Side-chain swaps in an antibody against a Bradyrhizobium protease-like protein

The target was a Bradyrhizobium protein containing a ubiquitin-like protease family domain. Its site spanned a helix, a strand and several loops, mixing charged and hydrophobic side chains.

Target sequence: MADFLFLPVNDASATDLNRRGSHWSFLLVDRRVRGRLVAYHYDSVLGYNDRFAATIAERVGANLQDAPISQQRNEYDCGVFVVDGTRALVSRLAAGPQPDLNLRNLVVDRRAL

Starting antibody Fv: VH: QVQLQQSDAELVKPGASVKISCKASGYDFNLYHMHWVKQKPEQGLEWIGYIHPRFGSTKYNEKFKGKATLTADKSSSTAYMQLNSLTSEDSAVYFCKMGGPGYWGQGTTLTVSS VL: DIVMTQSQKFMSTSLGNRVSVTCKASQNIHIVLAWFQQKPGQSPKTLIYSASRRFSGVPDRFTGSGSGTDFTLTINNVQSEDLAEYFCQQYRSDPETFGGGTKLEIK

Backbone model:
């Protein structure tokens, strides 16, 4: 069983039955301590998905915590923050046993070609 | 810098309607829900509801369904709350509040007086 | 509806002291809680969201803690400008609800 799980968080069911959600964030679930799962919520729009993250944390049996991430300034970039945030954390997890989970200085690149 | 500028205080008679505006600047209006909150003197705050400016979708506290109607105009970055069938119980200060970071408007005082 | 209870309506303290404002939720809200400050004659200002995350421009003497049902706003090194009423709010479930407020007086 993997020590870490990345879960997307979306607000779809709250706003429009026929549409995908308006905003994406993600959870990093740390499962290294059995019986004490922690879910770190990374949301590039301050507090927006907290309630949906809490529902997912309940379903997976994790204690929800807020984690810092840089903030988006437009309505379209949340997917880029999820991808670039996930890539940064995966790189840090691969590099050592105590990764820095703080993404407050995350730089996102929509045009990484 | 983020700013929410609300319309001026209103003095109205019972049974009338009023429309309070909240003009946003300094951020992407479509990015955050706009919430509305009621405060009466010596009382706590009551959540009225929100509107998502991008989609126009709304959510209301059941207590305010039929009393309040929330709308938004994306082209002017302005949210609106209409209050109908006013009574003295509707006399309060009404705030708009940006969802995420939680910036507040300056408040609009509504006085309903016969 | 989730009831938010601030059992202390009034608190009094002296400059430089530490004071703690408490808030209790009627059911588990995880960390989905905010704190607001309202000075006399002014609109509220956001202090804390996600239970512990400080809003932009808020002095670090304001700290939030707790999860689940019991939450605390701690003001270290109380200053005269901290004379205000303090409210908690849950945004875990609709309708969003506020605590009744705690008025802080400075002796």
């Amino acid at each position: 069983m993997a020590d870490f799980l990345f879960l997307p968080v979306n607000d779809a069911s709250a706003t429009d039955l026929n549409r995908r959600g308006s905003h994406w964030s993600f959870l990093l679930v740390d499962r290294r301590v059995r019986g004490r799962l922690v879910a770190y919520h990374y949301d590039s729009v301050l507090g927006y998905n907290d309630r949906f993250a809490a529902t997912i944390a309940e379903r997976v049996g994790a204690n929800l915590q807020d984690a810092p991430i840089s903030q988006q300034r437009n309505e379209y970039d949340c997917g880029v923050f999820v991808v670039d945030g996930t890539r940064a954390l995966v790189s840090r997890l691969a590099a050592g046993p105590q990764p820095d989970l703080n993404l407050r200085n995350l730089v996102v690149d929509r045009r990484a070609l | 810098q983020v700013q929410l500028q609300q319309s001026d205080a209103e003095l109205v008679k019972p049974g009338a309607s009023v429309k309070i505006s909240c003009k946003a600047s300094g951020y992407d209006f479509n990015l955050y829900h706009m919430h509305w909150v009621k405060q009466k003197p010596e009382q706590g705050l009551e959540w009225i509801g929100y509107i998502h400016p991008r989609f126009g979708s709304t959510k209301y506290n059941e207590k305010f369904k039929g009393k309040a109607t929330l709308t938004a105009d994306k082209s002017s970055s302005t949210a609106y709350m209409q209050l109908n069938s006013l009574t003295s119980e509707d006399s309060a200060v009404y705030f708009c509040k940006m969802g995420g970071p939680g910036y507040w408007g300056q408040g609009t005082t509504l006085t309903v007086s016969s | 509806d989730i009831v938010m209870t601030q059992s202390q309506k009034f608190m009094s303290t002296s400059l430089g002291n530490r004071v703690s404002v408490t808030c209790k939720a009627s059911q588990n809200i995880h960390i989905v809680l905010a704190w607001f400050q309202q000075k006399p004659g002014q609109s509220p200002k956001t202090l804390i969201y996600s239970a512990s995350r400080r809003f932009s421009g808020v002095p670090d003497r304001f700290t939030g803690s707790g999860s689940g049902t019991d939450f605390t706003l701690t003001i270290n090194n109380v200053q005269s400008e901290d004379l205000a009423e303090y409210f908690c709010q849950q945004y875990r479930s609709d309708p969003e609800t506020f605590g009744g407020g705690t008025k802080l007086e400075i002796k």

All structures and effects on binding were computed with a model, not measured. Numbering is sequential along each chain, and residues without a heavy-chain or light-chain label belong to the target. Each variant was built on and compared with the current lead, initially the starting antibody.

Heavy-chain L31Y with light-chain R92F left predicted binding about the same. The tyrosine gained hydrogen bonds to His23 and the Ser22 backbone, while the phenylalanine gave up arginine's Glu58 salt bridge and Thr55 hydrogen bond. Gains and losses may have cancelled, and neither swap was kept.

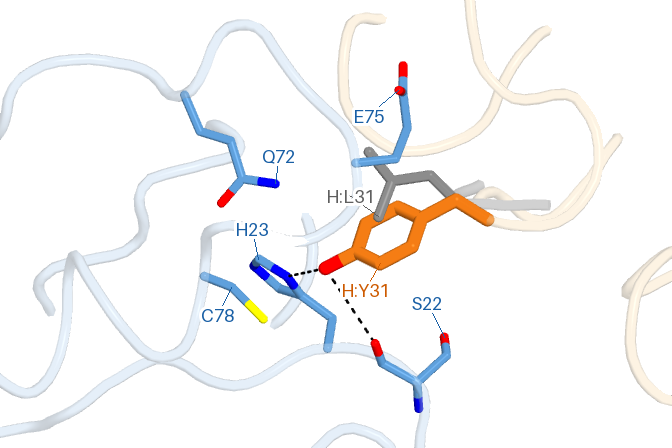
Heavy-chain L31Y near Ser22, His23 and Glu75, with the old side chain overlaid in gray, the new in orange and target residues in blue. Here and below, any dashes link polar atoms that lie close in one sampled model; the description keeps to bonds found in a majority of the models.

Heavy-chain S57D/P101A was about as likely to bind, by the model, and was set aside. Aspartate formed a salt bridge with Arg19, where serine had no steady contact. Alanine traded proline's packing against Leu46 for a backbone hydrogen bond, but contacts lost elsewhere perhaps offset any gain.

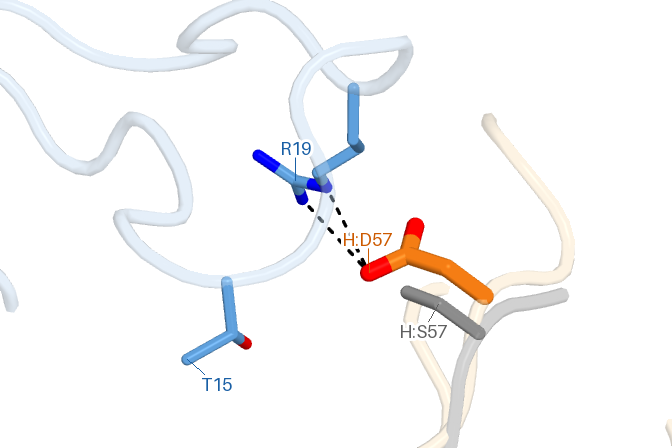
Heavy-chain S57D beside Thr15 and Arg19.

Light-chain N28R/I31F was predicted to impair binding. Neither residue at the first position engaged the target steadily. Phenylalanine kept isoleucine's contacts along Leu64 to Asp66 and added Asp50, but its bulk may have shifted the fit, since heavy-chain Arg54 lost its Glu75 salt bridge.

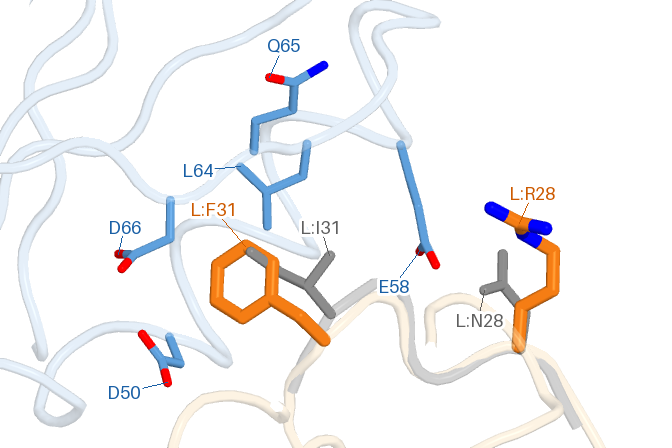
Light-chain N28R/I31F with Asp50, Glu58 and Leu64 to Asp66.

Heavy-chain Y32F/H33L made little difference to predicted binding and was not kept. Phenylalanine still lay against Val45, and leucine against Tyr48, though without histidine's hydrogen bond. Both that bond and the tyrosine hydroxyl seemed dispensable.

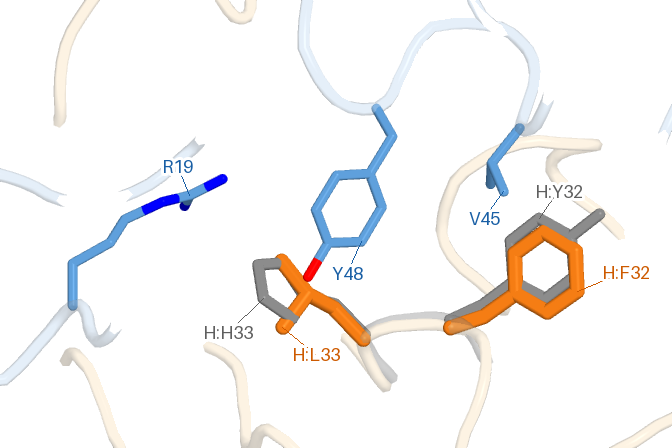
Heavy-chain Y32F/H33L near Val45 and Tyr48.

Heavy-chain Y32T with light-chain D94N was predicted to improve binding and became the current lead. Tyrosine had rested on Val45, whereas the smaller threonine met Tyr48. Asparagine replaced aspartate's salt bridge to Arg51 with a hydrogen bond. Less bulk may have let the heavy-chain loop settle, though this variant could not separate the two swaps.

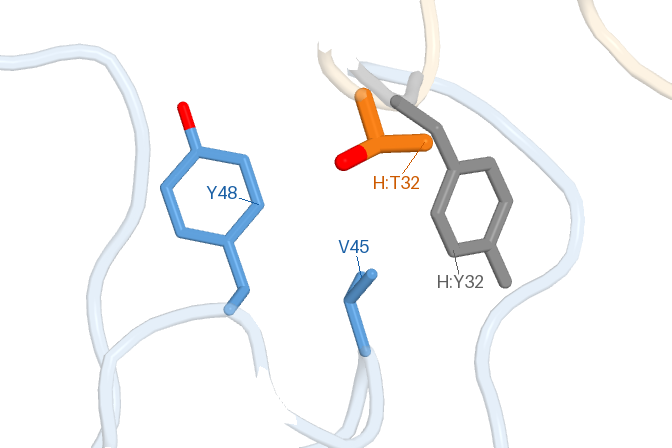
Heavy-chain Y32T with Val45 and Tyr48.

Heavy-chain H33V with light-chain R92Q was predicted to bind more weakly. Valine scarcely reached Tyr48, which histidine had packed against. Neutral glutamine touched Arg51 but lost arginine's bonds to Glu58, Thr55 and the Arg51 backbone. Either loss could have mattered.

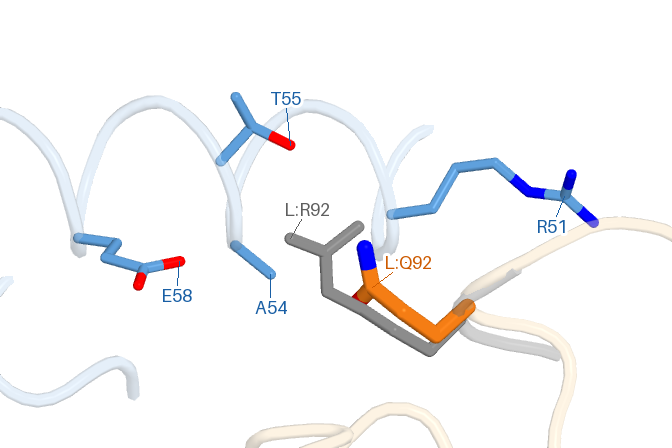
Light-chain R92Q near Arg51, Thr55 and Glu58.

Heavy-chain F55H/P101R was predicted to boost binding, and both swaps joined the current lead. Histidine only grazed Ser22 and arginine only grazed Leu46, where their predecessors had packed, so direct contacts did not explain the gain. New contacts elsewhere may have contributed, including a hydrogen bond from heavy-chain Arg54 to the Ser22 backbone.

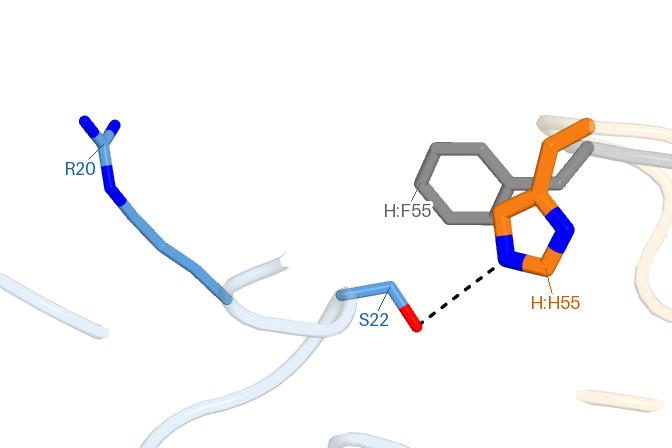
Heavy-chain F55H beside Arg20 and Ser22.

Light-chain R53H/R92Q was less likely to bind, by the model. Histidine reduced the Asp66 salt bridge to a hydrogen bond and left Pro68, while glutamine again lost Glu58 and Thr55. These acidic patches probably favored positive partners.

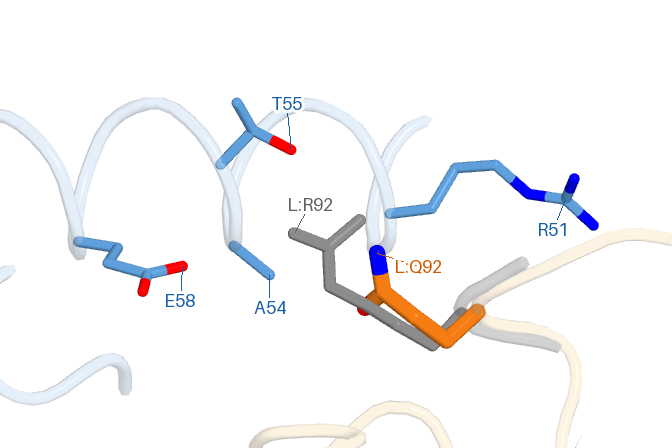
Light-chain R92Q with Arg51, Ala54, Thr55 and Glu58.

Heavy-chain T32Y/H55F, restoring two starting residues, was predicted to diminish binding sharply. Tyrosine added Val45 to threonine's Tyr48 contact, and phenylalanine packed against Arg20 and Ser22, but heavy-chain Asn30 lost its hold on Glu75. The larger rings may have gained contacts at their neighbors' expense.

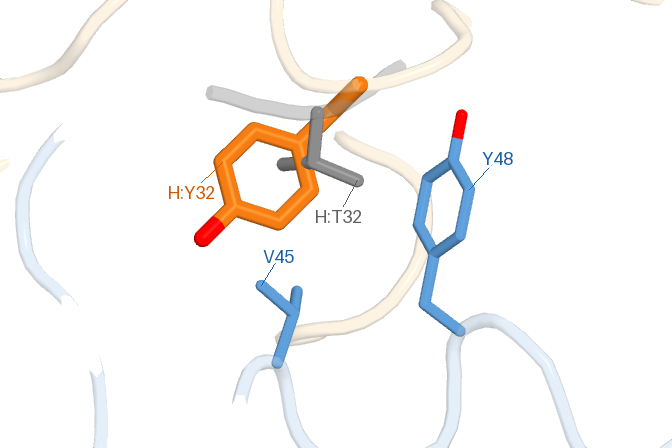
Heavy-chain T32Y near Val45 and Tyr48.

Heavy-chain T32Y with light-chain R53K was predicted to bind far more weakly. Tyrosine contacted Val45 and Leu46 instead of Tyr48, while lysine preserved the Asp66 salt bridge but lost Pro68. Two large setbacks sharing the tyrosine made it the likelier cause, although it was never tested alone.

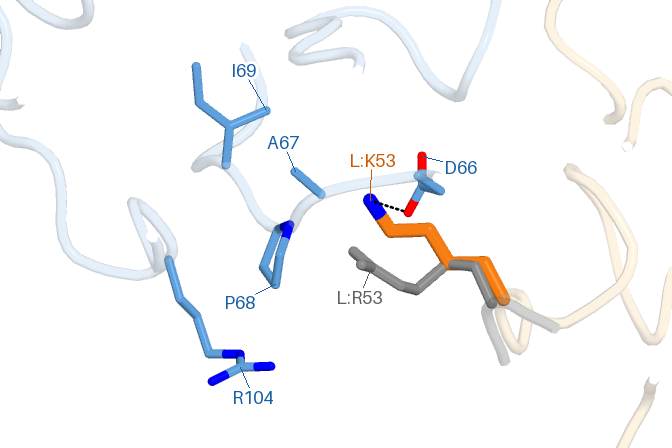
Light-chain R53K beside Asp66, Pro68 and Arg104.

Pairing heavy-chain N30V with light-chain F55Q was predicted to impair binding. Valine still touched Glu75 but could not supply asparagine's hydrogen bond. Polar glutamine nearly lost Leu46, a natural partner for phenylalanine's hydrophobic ring.

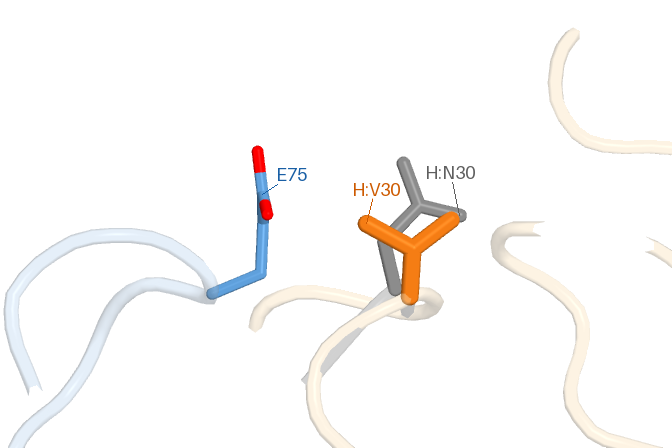
Heavy-chain N30V beside Glu75.

With light-chain V32I/R92Q, the antibody was less likely to bind, by the model. Isoleucine retained valine's packing against Asp50 and Arg51. Glutamine kept only a backbone hydrogen bond to Arg51, again suggesting a cost to losing Glu58 and Thr55.

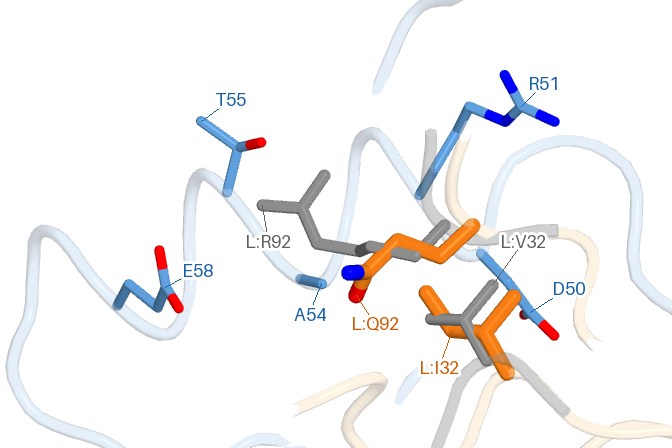
Light-chain V32I/R92Q with Asp50, Arg51, Thr55 and Glu58.

Heavy-chain N30T/G100P was predicted to diminish binding. Threonine, though polar, did not reproduce asparagine's hydrogen bond to Glu75, perhaps for lack of reach. Proline, like glycine, only brushed the target, and light-chain packing against Leu46, Gly47 and Asp66 thinned.

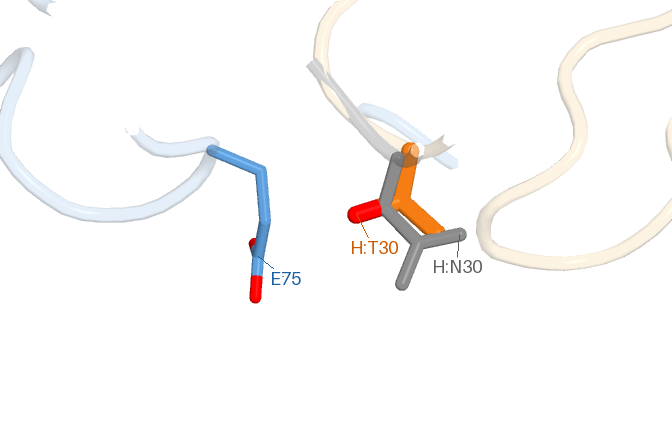
Heavy-chain N30T near Glu75.

Light-chain V32P/R53N was predicted to bind more weakly. Proline kept Asp50 but exchanged valine's Arg51 contact for Ala54. Asparagine hydrogen-bonded to Asp66, yet lacked the charge for arginine's salt bridge and no longer reached Pro68.

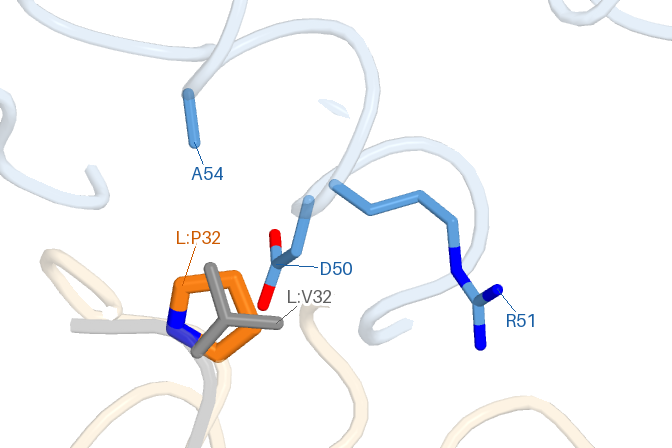
Light-chain V32P with Asp50, Arg51 and Ala54.

Light-chain V32F/S50F was far less likely to bind, by the model. Valine had fitted against Asp50 and Arg51, and serine had hydrogen-bonded to Asp50. The variant could not be placed reliably, so its contacts were unknown, but two large rings plausibly overcrowded this patch.

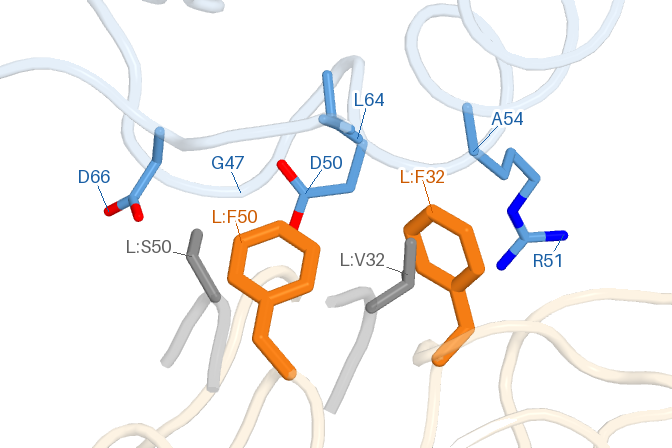
Light-chain V32F/S50F with Asp50, Arg51 and Asp66.

Heavy-chain L31I with light-chain R92P was predicted to impair binding severely. Isoleucine kept leucine's contacts and added Arg73. Proline touched Arg51 but lost all of arginine's polar bonds, and its rigid ring may also have distorted the loop.

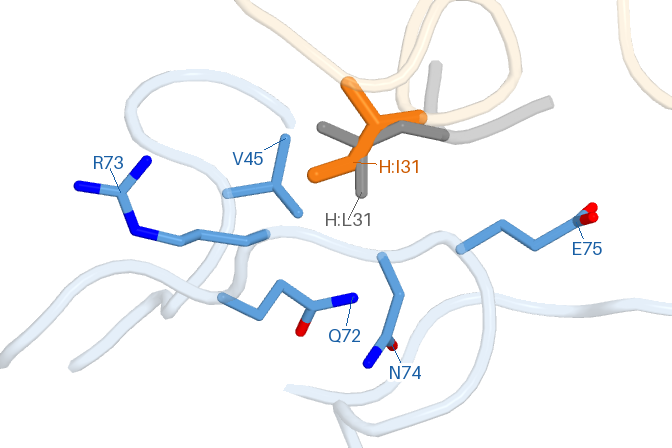
Heavy-chain L31I near Val45 and Gln72 to Glu75.

Combining heavy-chain G100P with light-chain R92Y was predicted to diminish binding. Proline met Gly47, where glycine had only skimmed Leu46, but light-chain Tyr49 lost Gly47. The new tyrosine lay against Arg51 and Ala54 without replacing arginine's salt bridge or hydrogen bonds, so packing apparently did not compensate.

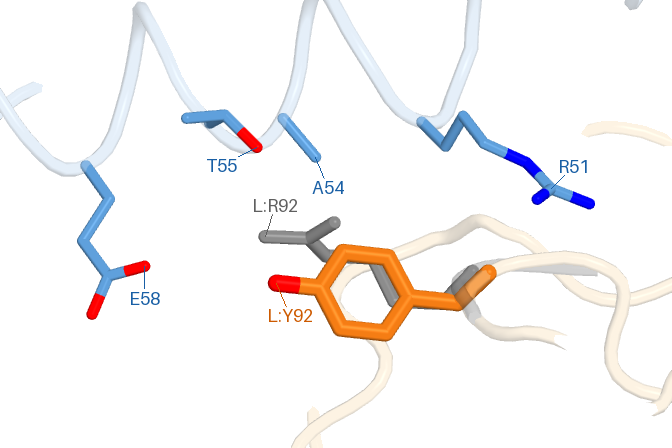
Light-chain R92Y beside Arg51, Ala54 and Glu58.

Light-chain Y91S/R92S was predicted to bind much more weakly. The first serine kept a backbone hydrogen bond to Arg51 but lost tyrosine's packing and hydrogen bond with Asp50. The second lost arginine's contacts and hardly reached Arg51. Both were probably too short to grip the helix.

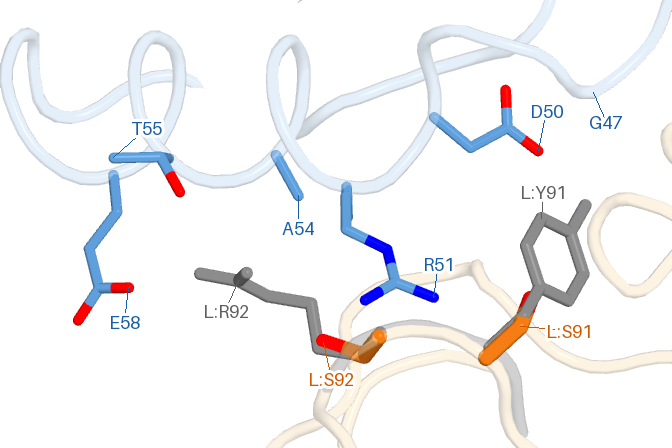
Light-chain Y91S/R92S with Asp50, Arg51, Thr55 and Glu58.

The best design overall carried heavy-chain Y32T/F55H/P101R and light-chain D94N. It was predicted to bind more tightly than the starting antibody, with a confidently modelled interface.

Final sequence: VH: QVQLQQSDAELVKPGASVKISCKASGYDFNLTHMHWVKQKPEQGLEWIGYIHPRHGSTKYNEKFKGKATLTADKSSSTAYMQLNSLTSEDSAVYFCKMGGRGYWGQGTTLTVSS VL: DIVMTQSQKFMSTSLGNRVSVTCKASQNIHIVLAWFQQKPGQSPKTLIYSASRRFSGVPDRFTGSGSGTDFTLTINNVQSEDLAEYFCQQYRSNPETFGGGTKLEIK

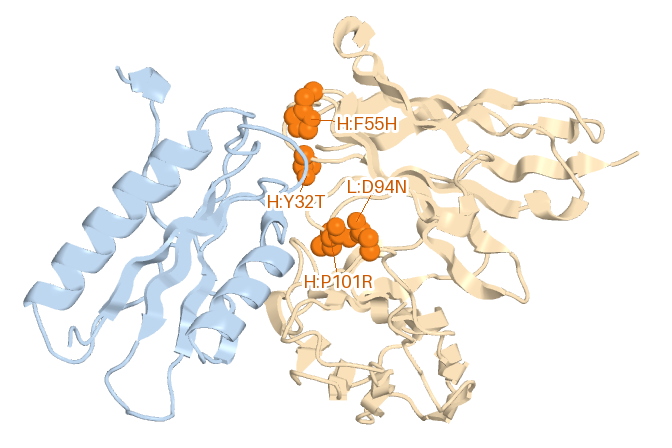
The final complex, with the target in pale blue, the antibody in pale orange and changed side chains as orange spheres.

The predictions favored long, positive side chains opposite the target's acids: light-chain Arg92 at Glu58 and light-chain Arg53 at Asp66. Every variant replacing either fared worse, except the unchanged result for light-chain R92F with heavy-chain L31Y. Around Asp50 and Arg51, they favored compact light-chain Val32 and light-chain Ser50 alongside the hydrogen-bonding ring of light-chain Tyr91, while hydrophobic light-chain Phe55 suited Leu46.

On the heavy chain, the predictions favored a small residue near Tyr48, as in heavy-chain Thr32, and a hydrogen-bond donor reaching Glu75, as in heavy-chain Asn30. They argued against restoring heavy-chain Tyr32, crowding Asp50 with new rings, introducing prolines at the loop positions tried, or shortening the side chains that gripped the helix. Because swaps came in pairs, each single-position preference remained an inference.